A phenylalanine in a short helix near the C terminus marks this site on UPF0237 protein HMPREF9430_00184, from Bacillota. The site also takes in a β-sheet face and the tail of the chain, and the binder is a 116-residue nanobody. All structures and binding outcomes here are computed predictions, not experimental measurements.

Target sequence: MRAVITVVGKDKPGILAYIATKCAEREINIVDVTQKVLQDLFTMIMIVEVPSNLENFRKVAYDLESAGDEQHLKVHVMHEDIFNSMHTI

Starting nanobody: EVQLVESGGGLVQAGGSLGLSCSASGLTSIILFMGWYRQAPGKQREFVARINIFGKTYYADTVKGRFTISRDNAKNTVYLQMNSLKPEDTAVYYCSSLDLLGETYWGQGTLVTVSS

The two are predicted to dock like this:
């Protein structure tokens, strides 16, 4: 299944490598990555493929968000359909 | 400072076509959505079309099949192709965007007038 991962935090070396390693450990394929650093702020959005299992998806989302917290990164993981249904606020 | 600048507005006869564009500059983050709203005199601003960073599009029922939104992410530019225009499409068209930090930006608007 496809998911969207967003990462926000203070810029520092190795953010992309850290998140990508956490994905690889869970057999998550990274389909597309866009990142931008402006001043001290790192922002990134990814489309990924997660092995098809709802329980696995929820576990992966929790694990990645928790791994982000350990590095002072705000990581959010959502199903692609949820991202695509978001409205402008 | 982030600025959205619309262009392409003007006068067109009913049944005609017109293309709008909007460029974003002064970026502070990744732009997730870009879109178009419109406001006719004496009416509330209404949604027209939106496109997300991955190319998924959304249209108001009143414009489906006639309007096409597209996006060039490298240029942070959104386009609105308007075909089969009706007098009811006469409005000021506003570009909008939402960035990854949750900030919404608006352009100053461009006038589209459709004469019968």
């Amino acid at each position: 299944m496809r998911a969207v991962i967003t990462v926000v935090g203070k810029d520092k070396p190795g953010i992309l490598a850290y998140i990508a390693t956490k994905c690889a450990e869970r057999e998550i394929n990274i389909v597309d990555v866009t990142q931008k650093v402006l001043q001290d702020l790192f922002t990134m959005i990814m489309i990924v493929e997660v092995p098809s299992n709802l329980e696995n998806f929820r576990k992966v989302a929790y694990d990645l968000e928790s791994a982000g917290d350990e590095q002072h990164l705000k990581v959010h993981v959502m199903h692609e359909d949820i991202f695509n249904s978001m409205h402008t606020i | 400072e982030v600025q959205l600048v619309e262009s392409g507005g003007g006068l067109v006869q009913a049944g005609g076509s017109l293309g709008l564009s909007c460029s974003a500059s002064g970026l502070t983050s990744i732009i997730l959505f870009m879109g178009w709203y419109r406001q006719a005199p004496g009416k509330q601003r209404e949604f027209v079309a939106r496109i997300n960073i991955f190319g998924k599009t959304y249209y108001a029922d009143t414009v489906k099949g006639r309007f096409t939104i597209s996006r060039d992410n490298a240029k942070n530019t959104v386009y609105l192709q308007m075909n089969s225009l009706k007098p009811e499409d006469t409005a000021v068209y506003y570009c909008s965007s939402l960035d990854l930090l949750g900030e919404t930006y608006w352009g100053q608007g461009t006038l589209v007038t459709v004469s019968s």

Numbering runs sequentially along each chain, without an antibody scheme. Each variant makes one substitution in the working design, the best nanobody so far, and is compared with it.

## R50L in CDR2

What happens when arginine gives way to leucine? R50L replaces a residue that lies against target H87 and hydrogen-bonds to it. The calculation strongly disfavors the variant and finds no reliable binding mode. Leucine is shorter and cannot donate a side-chain hydrogen bond, which probably leaves this polar stretch without a partner.

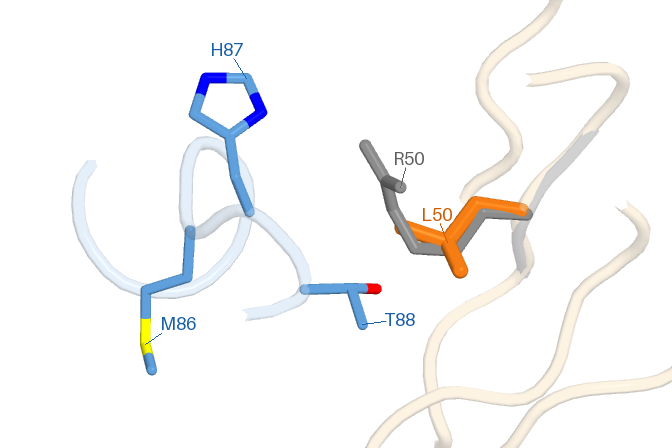
R50L is overlaid on the earlier pose near target M86, H87 and T88, with the old side chain gray, the new one orange and target residues blue. Each close-up shows one of several predicted models, with close polar atoms joined by dashes; only those that persist from model to model count as bonds in the text.

## S29Y in CDR1

How does a large ring compare with serine? S29Y alters a residue that only grazes target K36 and T43. The modelled interface improves, and this becomes the working design. Y29 rests against target L38 and L41, probably covering nonpolar surface that serine cannot reach. Nearby, binder L27 meets target L38, and binder T28 gains hydrogen bonds to target K36.

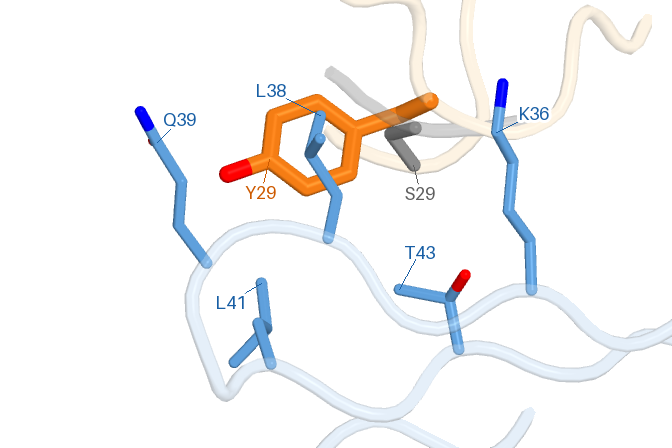
S29Y is shown with target K36, L38, Q39, L41 and T43.

## F54P in CDR2

What does proline do at position 54? F54P removes a ring nestled against target I45, I47 and F83. The substitution is predicted to destabilize the complex severely, and no dependable pose emerges. Proline likely leaves this hydrophobic patch unfilled and may also distort the loop.

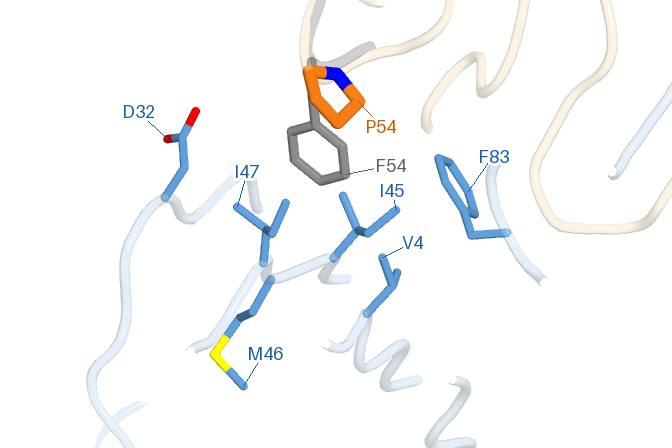
F54P is overlaid on the earlier pose near target I45, I47 and F83.

## Y29Q in CDR1

How does glutamine compare with tyrosine? Y29Q replaces the ring lying against target L38 and L41. The modelled interface deteriorates sharply. Q29 hydrogen-bonds to target T43 but leaves both leucines, and the bonds from binder T28 to target K36 disappear. The new polar contact seems a poor trade for nonpolar coverage.

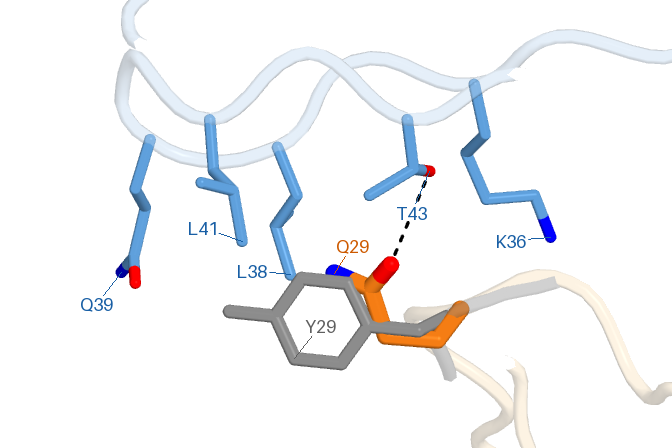
Y29Q is shown with target K36, L38, L41 and T43.

## L101S in CDR3

What follows from a small polar residue at 101? L101S replaces a leucine touching target V8 and L41. This variant is heavily disfavored by the calculation. Serine makes no lasting contact, the pose shifts, and CDR1 loses its hydrogen bonds to target K36. The leucine may help hold the whole nanobody in position.

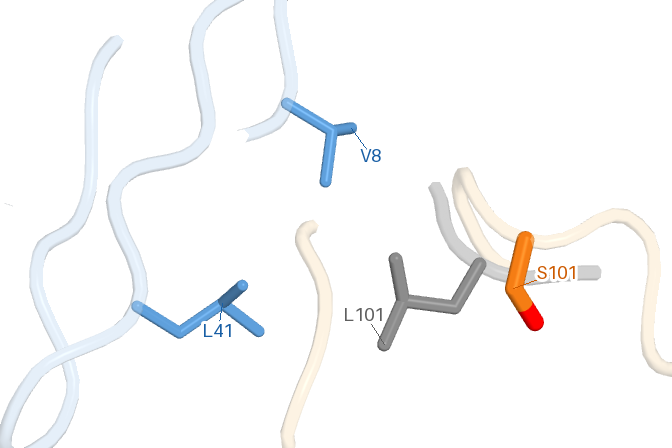
L101S is shown with target V8 and L41.

## I53M in CDR2

Does the shape of this hydrophobic residue matter? I53M puts a flexible chain where branched isoleucine meets target T34 and I45. The calculation disfavors it. M53 keeps both partners, but binder F33 loses target F83, and binder Y58 loses a hydrogen bond to target N84. Methionine may seat the neighboring residues less well.

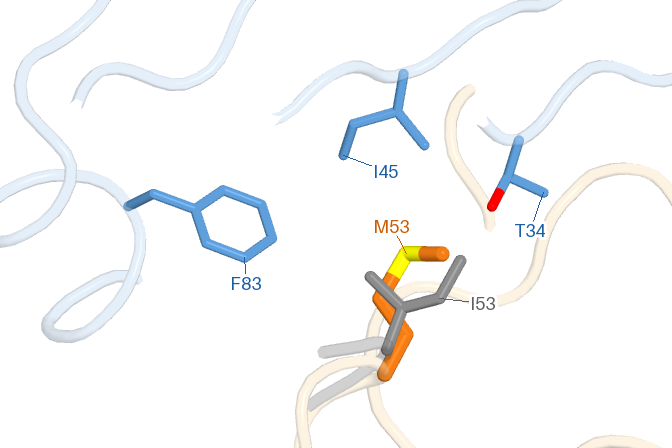
I53M is shown with target T34, I45 and F83.

## T28Y in CDR1

How does tyrosine fare at 28? T28Y replaces a threonine that hydrogen-bonds to target K36 through both backbone and side chain. A large destabilization of the complex is predicted. Y28 keeps the backbone bond and reaches target L38, while binder L27 and Y29 both lose that leucine. The ring appears to crowd out its neighbors.

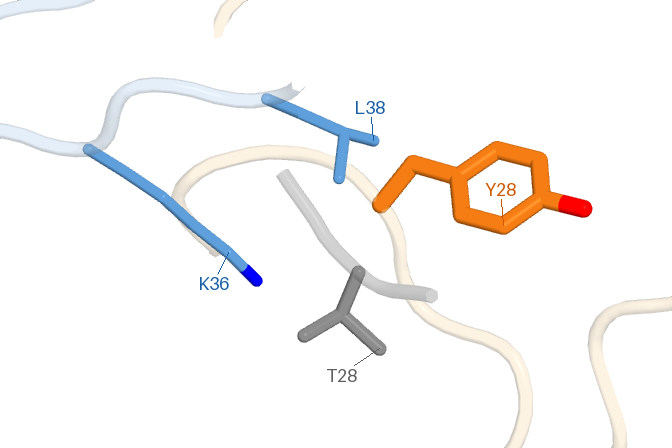
T28Y is shown with target K36 and L38.

## F54Y in CDR2

What difference does one hydroxyl make? F54Y adds it to the ring that contacts target I45, I47 and F83. The calculation strongly disfavors the variant and cannot place it with confidence. The patch may lack room for the hydroxyl, or bury it without a hydrogen-bond partner.

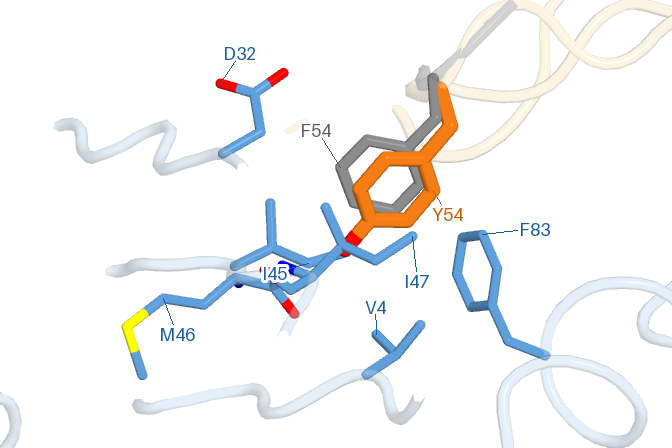
F54Y is overlaid on the earlier pose near target D32, I45, I47 and F83.

## T28Q in CDR1

What about a longer polar side chain at 28? T28Q replaces the threonine hydrogen-bonded to target K36. The modelled interface deteriorates badly. Q28 touches target L38 but makes no bond to K36, and binder K56 and Y58 lose interactions with target N84. Threonine's compact, branched shape may matter more than polarity.

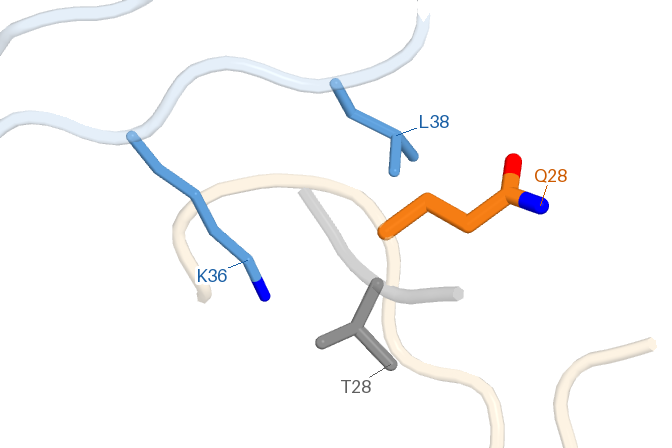
T28Q is shown with target K36 and L38.

## L100V in CDR3

How does a shorter hydrophobic residue behave at 100? L100V trims a leucine resting on target T43. The change is predicted to destabilize the complex substantially. V100 still touches T43 and adds target T6, while binder K56 loses target N84. These small differences do not explain so large an effect.

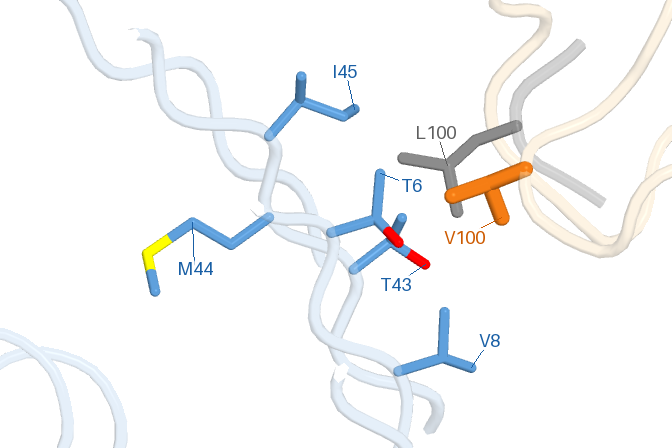
L100V is shown with target T6, V8, T43 and I45.

## F54S in CDR2

What does serine do at 54? F54S removes the ring from among target I45, I47 and F83. The variant is strongly disfavored by the calculation, with no trustworthy pose. Taken with proline and tyrosine, this suggests that the patch needs a large, wholly nonpolar side chain.

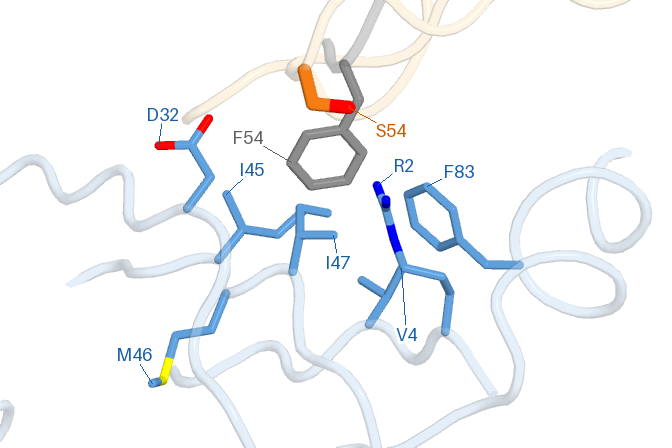
F54S is shown with target V4, I45, I47 and F83.

## I30F in CDR1

How does an aromatic ring sit on the sheet? I30F enlarges a residue that spans target T34, Q35, K36, T43, M44 and I45. The prediction is a severe destabilization, with no convincing arrangement of the complex. Isoleucine already fits closely across these strands, so the ring probably lacks room.

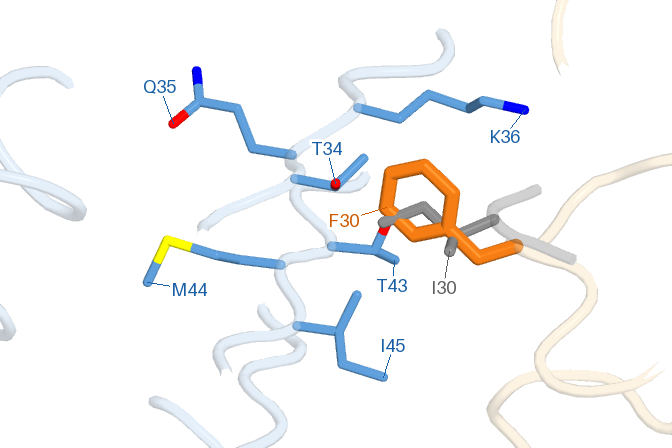
I30F is shown with target T34, Q35, K36, T43, M44 and I45.

## L100N in CDR3

What happens with similar size but different chemistry? L100N puts an amide where leucine meets target T43. The calculation disfavors this heavily and yields no credible pose. Together with the valine result, this suggests that both leucine's reach and its nonpolar surface count.

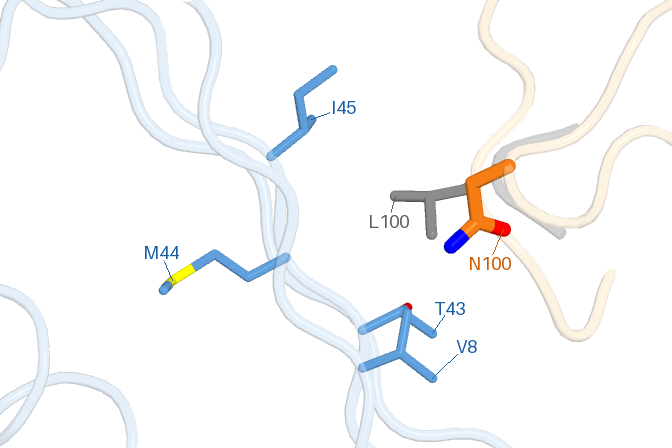
L100N is overlaid on the earlier pose near target V8, T43 and I45.

## T28I in CDR1

How does isoleucine compare with threonine? T28I removes the hydroxyl from a residue whose side chain and backbone both bond to target K36. The substitution is predicted to stabilize the complex and joins the working design. I28 retains the backbone bond, and binder L27 gains contact with target Q39. Unlike tyrosine and glutamine, isoleucine shares threonine's β-branching, which may keep the loop in shape.

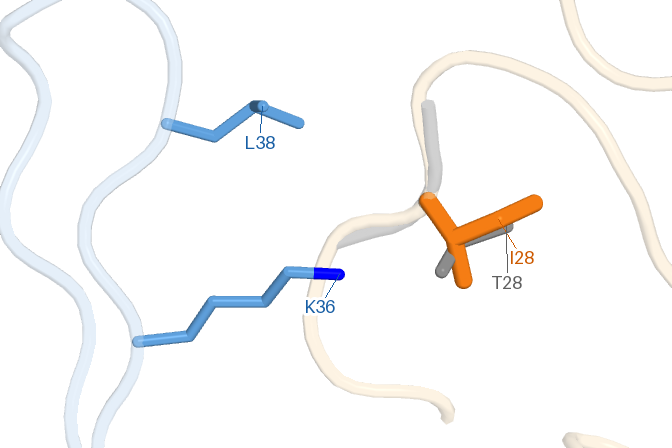
T28I is shown with target K36 and L38.

## L101G in CDR3

What does glycine do at 101? L101G deletes the side chain touching target V8 and L41. The modelled interface deteriorates greatly. G101 has no persistent contact, and although binder L100 picks up target T6 and V8, CDR1 loses its backbone bond to target K36. As with serine, a hydrophobic anchor seems to be missing.

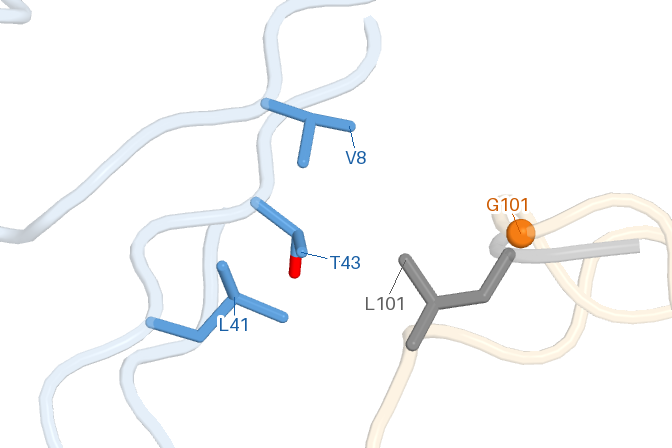
L101G is shown with target V8, L41 and T43.

## Y58F in CDR2

What role does this tyrosine's hydroxyl play? Y58F removes it from a residue that lies against target N84 and hydrogen-bonds to its backbone. The calculation favors the variant, which becomes the working design. F58 stays against N84 without the bond, and binder K56 loses contact with that residue. The ring appears sufficient, though the contacts do not explain the gain.

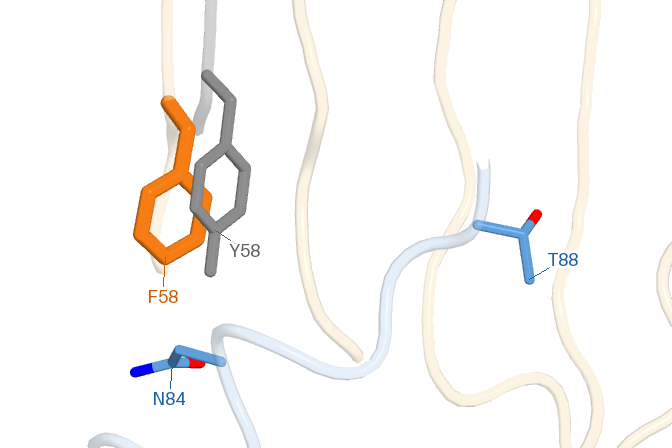
Y58F is shown with target N84 and T88.

## R50K in CDR2

How do two positive side chains compare? R50K replaces the arginine that touches and hydrogen-bonds to target H87. The modelled interface improves, and the substitution is carried forward. K50 bonds to target T88 and the backbone of target N84 and M86, while binder framework residue Y37 gains a bond to the backbone of target H87. Lysine keeps the donor capacity that leucine lacks, and its smaller tip probably lets the tail settle closer.

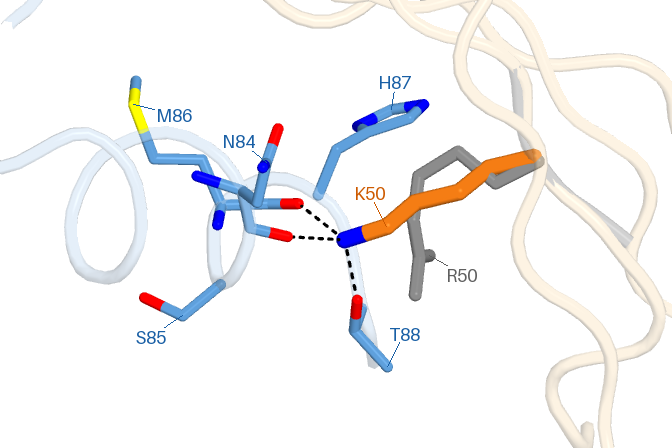
R50K is shown with target N84, S85, M86, H87 and T88.

## L27K in CDR1

What does a charge do at 27? L27K replaces a leucine touching target L38 and Q39. The predicted stability is essentially unchanged, so the working design keeps leucine. K27 gives up L38 but lies against Q39 and hydrogen-bonds to it, plausibly an even trade.

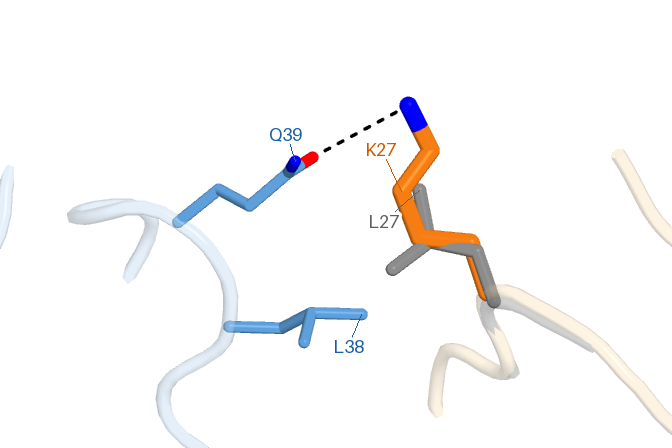
L27K is shown with target L38 and Q39.

## What the target wants

The best design carries T28I, S29Y, R50K and Y58F. The calculation favors it by a wide margin over the start and models its interface with confidence.

Final nanobody: EVQLVESGGGLVQAGGSLGLSCSASGLIYIILFMGWYRQAPGKQREFVAKINIFGKTFYADTVKGRFTISRDNAKNTVYLQMNSLKPEDTAVYYCSSLDLLGETYWGQGTLVTVSS

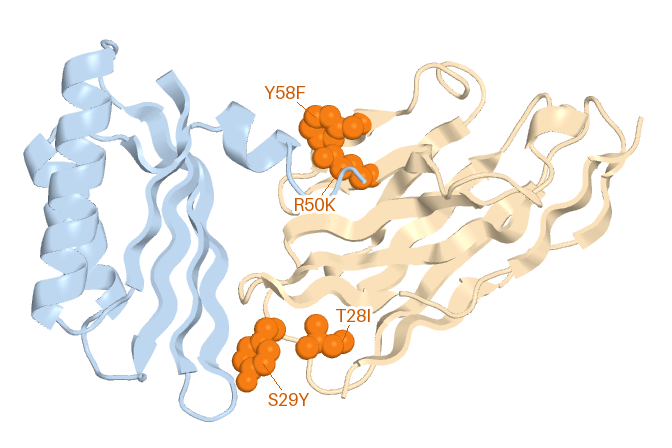
The final complex is shown with the target pale blue, the binder pale orange and the substituted side chains as orange spheres.

The predictions favor closely fitted hydrophobic side chains across the target's sheet. Binder F54 meets target I45, I47 and F83, binder I30 and I53 cover the area around target T34, and binder L100 and L101 reach target T43, I45, V8 and L41. In CDR1, they favor a β-branched residue at 28, preferably isoleucine, with its backbone bonded to target K36, and tyrosine at 29 against target L38. Position 27 accepts leucine or lysine.

Along the target's C-terminal stretch, the predictions favor lysine at binder position 50, donating hydrogen bonds to the backbone and target T88, and phenylalanine at 58 beside target N84. They disfavor leucine at 50, long or bulky residues at 28, a ring at 30, methionine at 53, and small or polar replacements at 29, 54, 100 and 101, down to a single added hydroxyl on F54.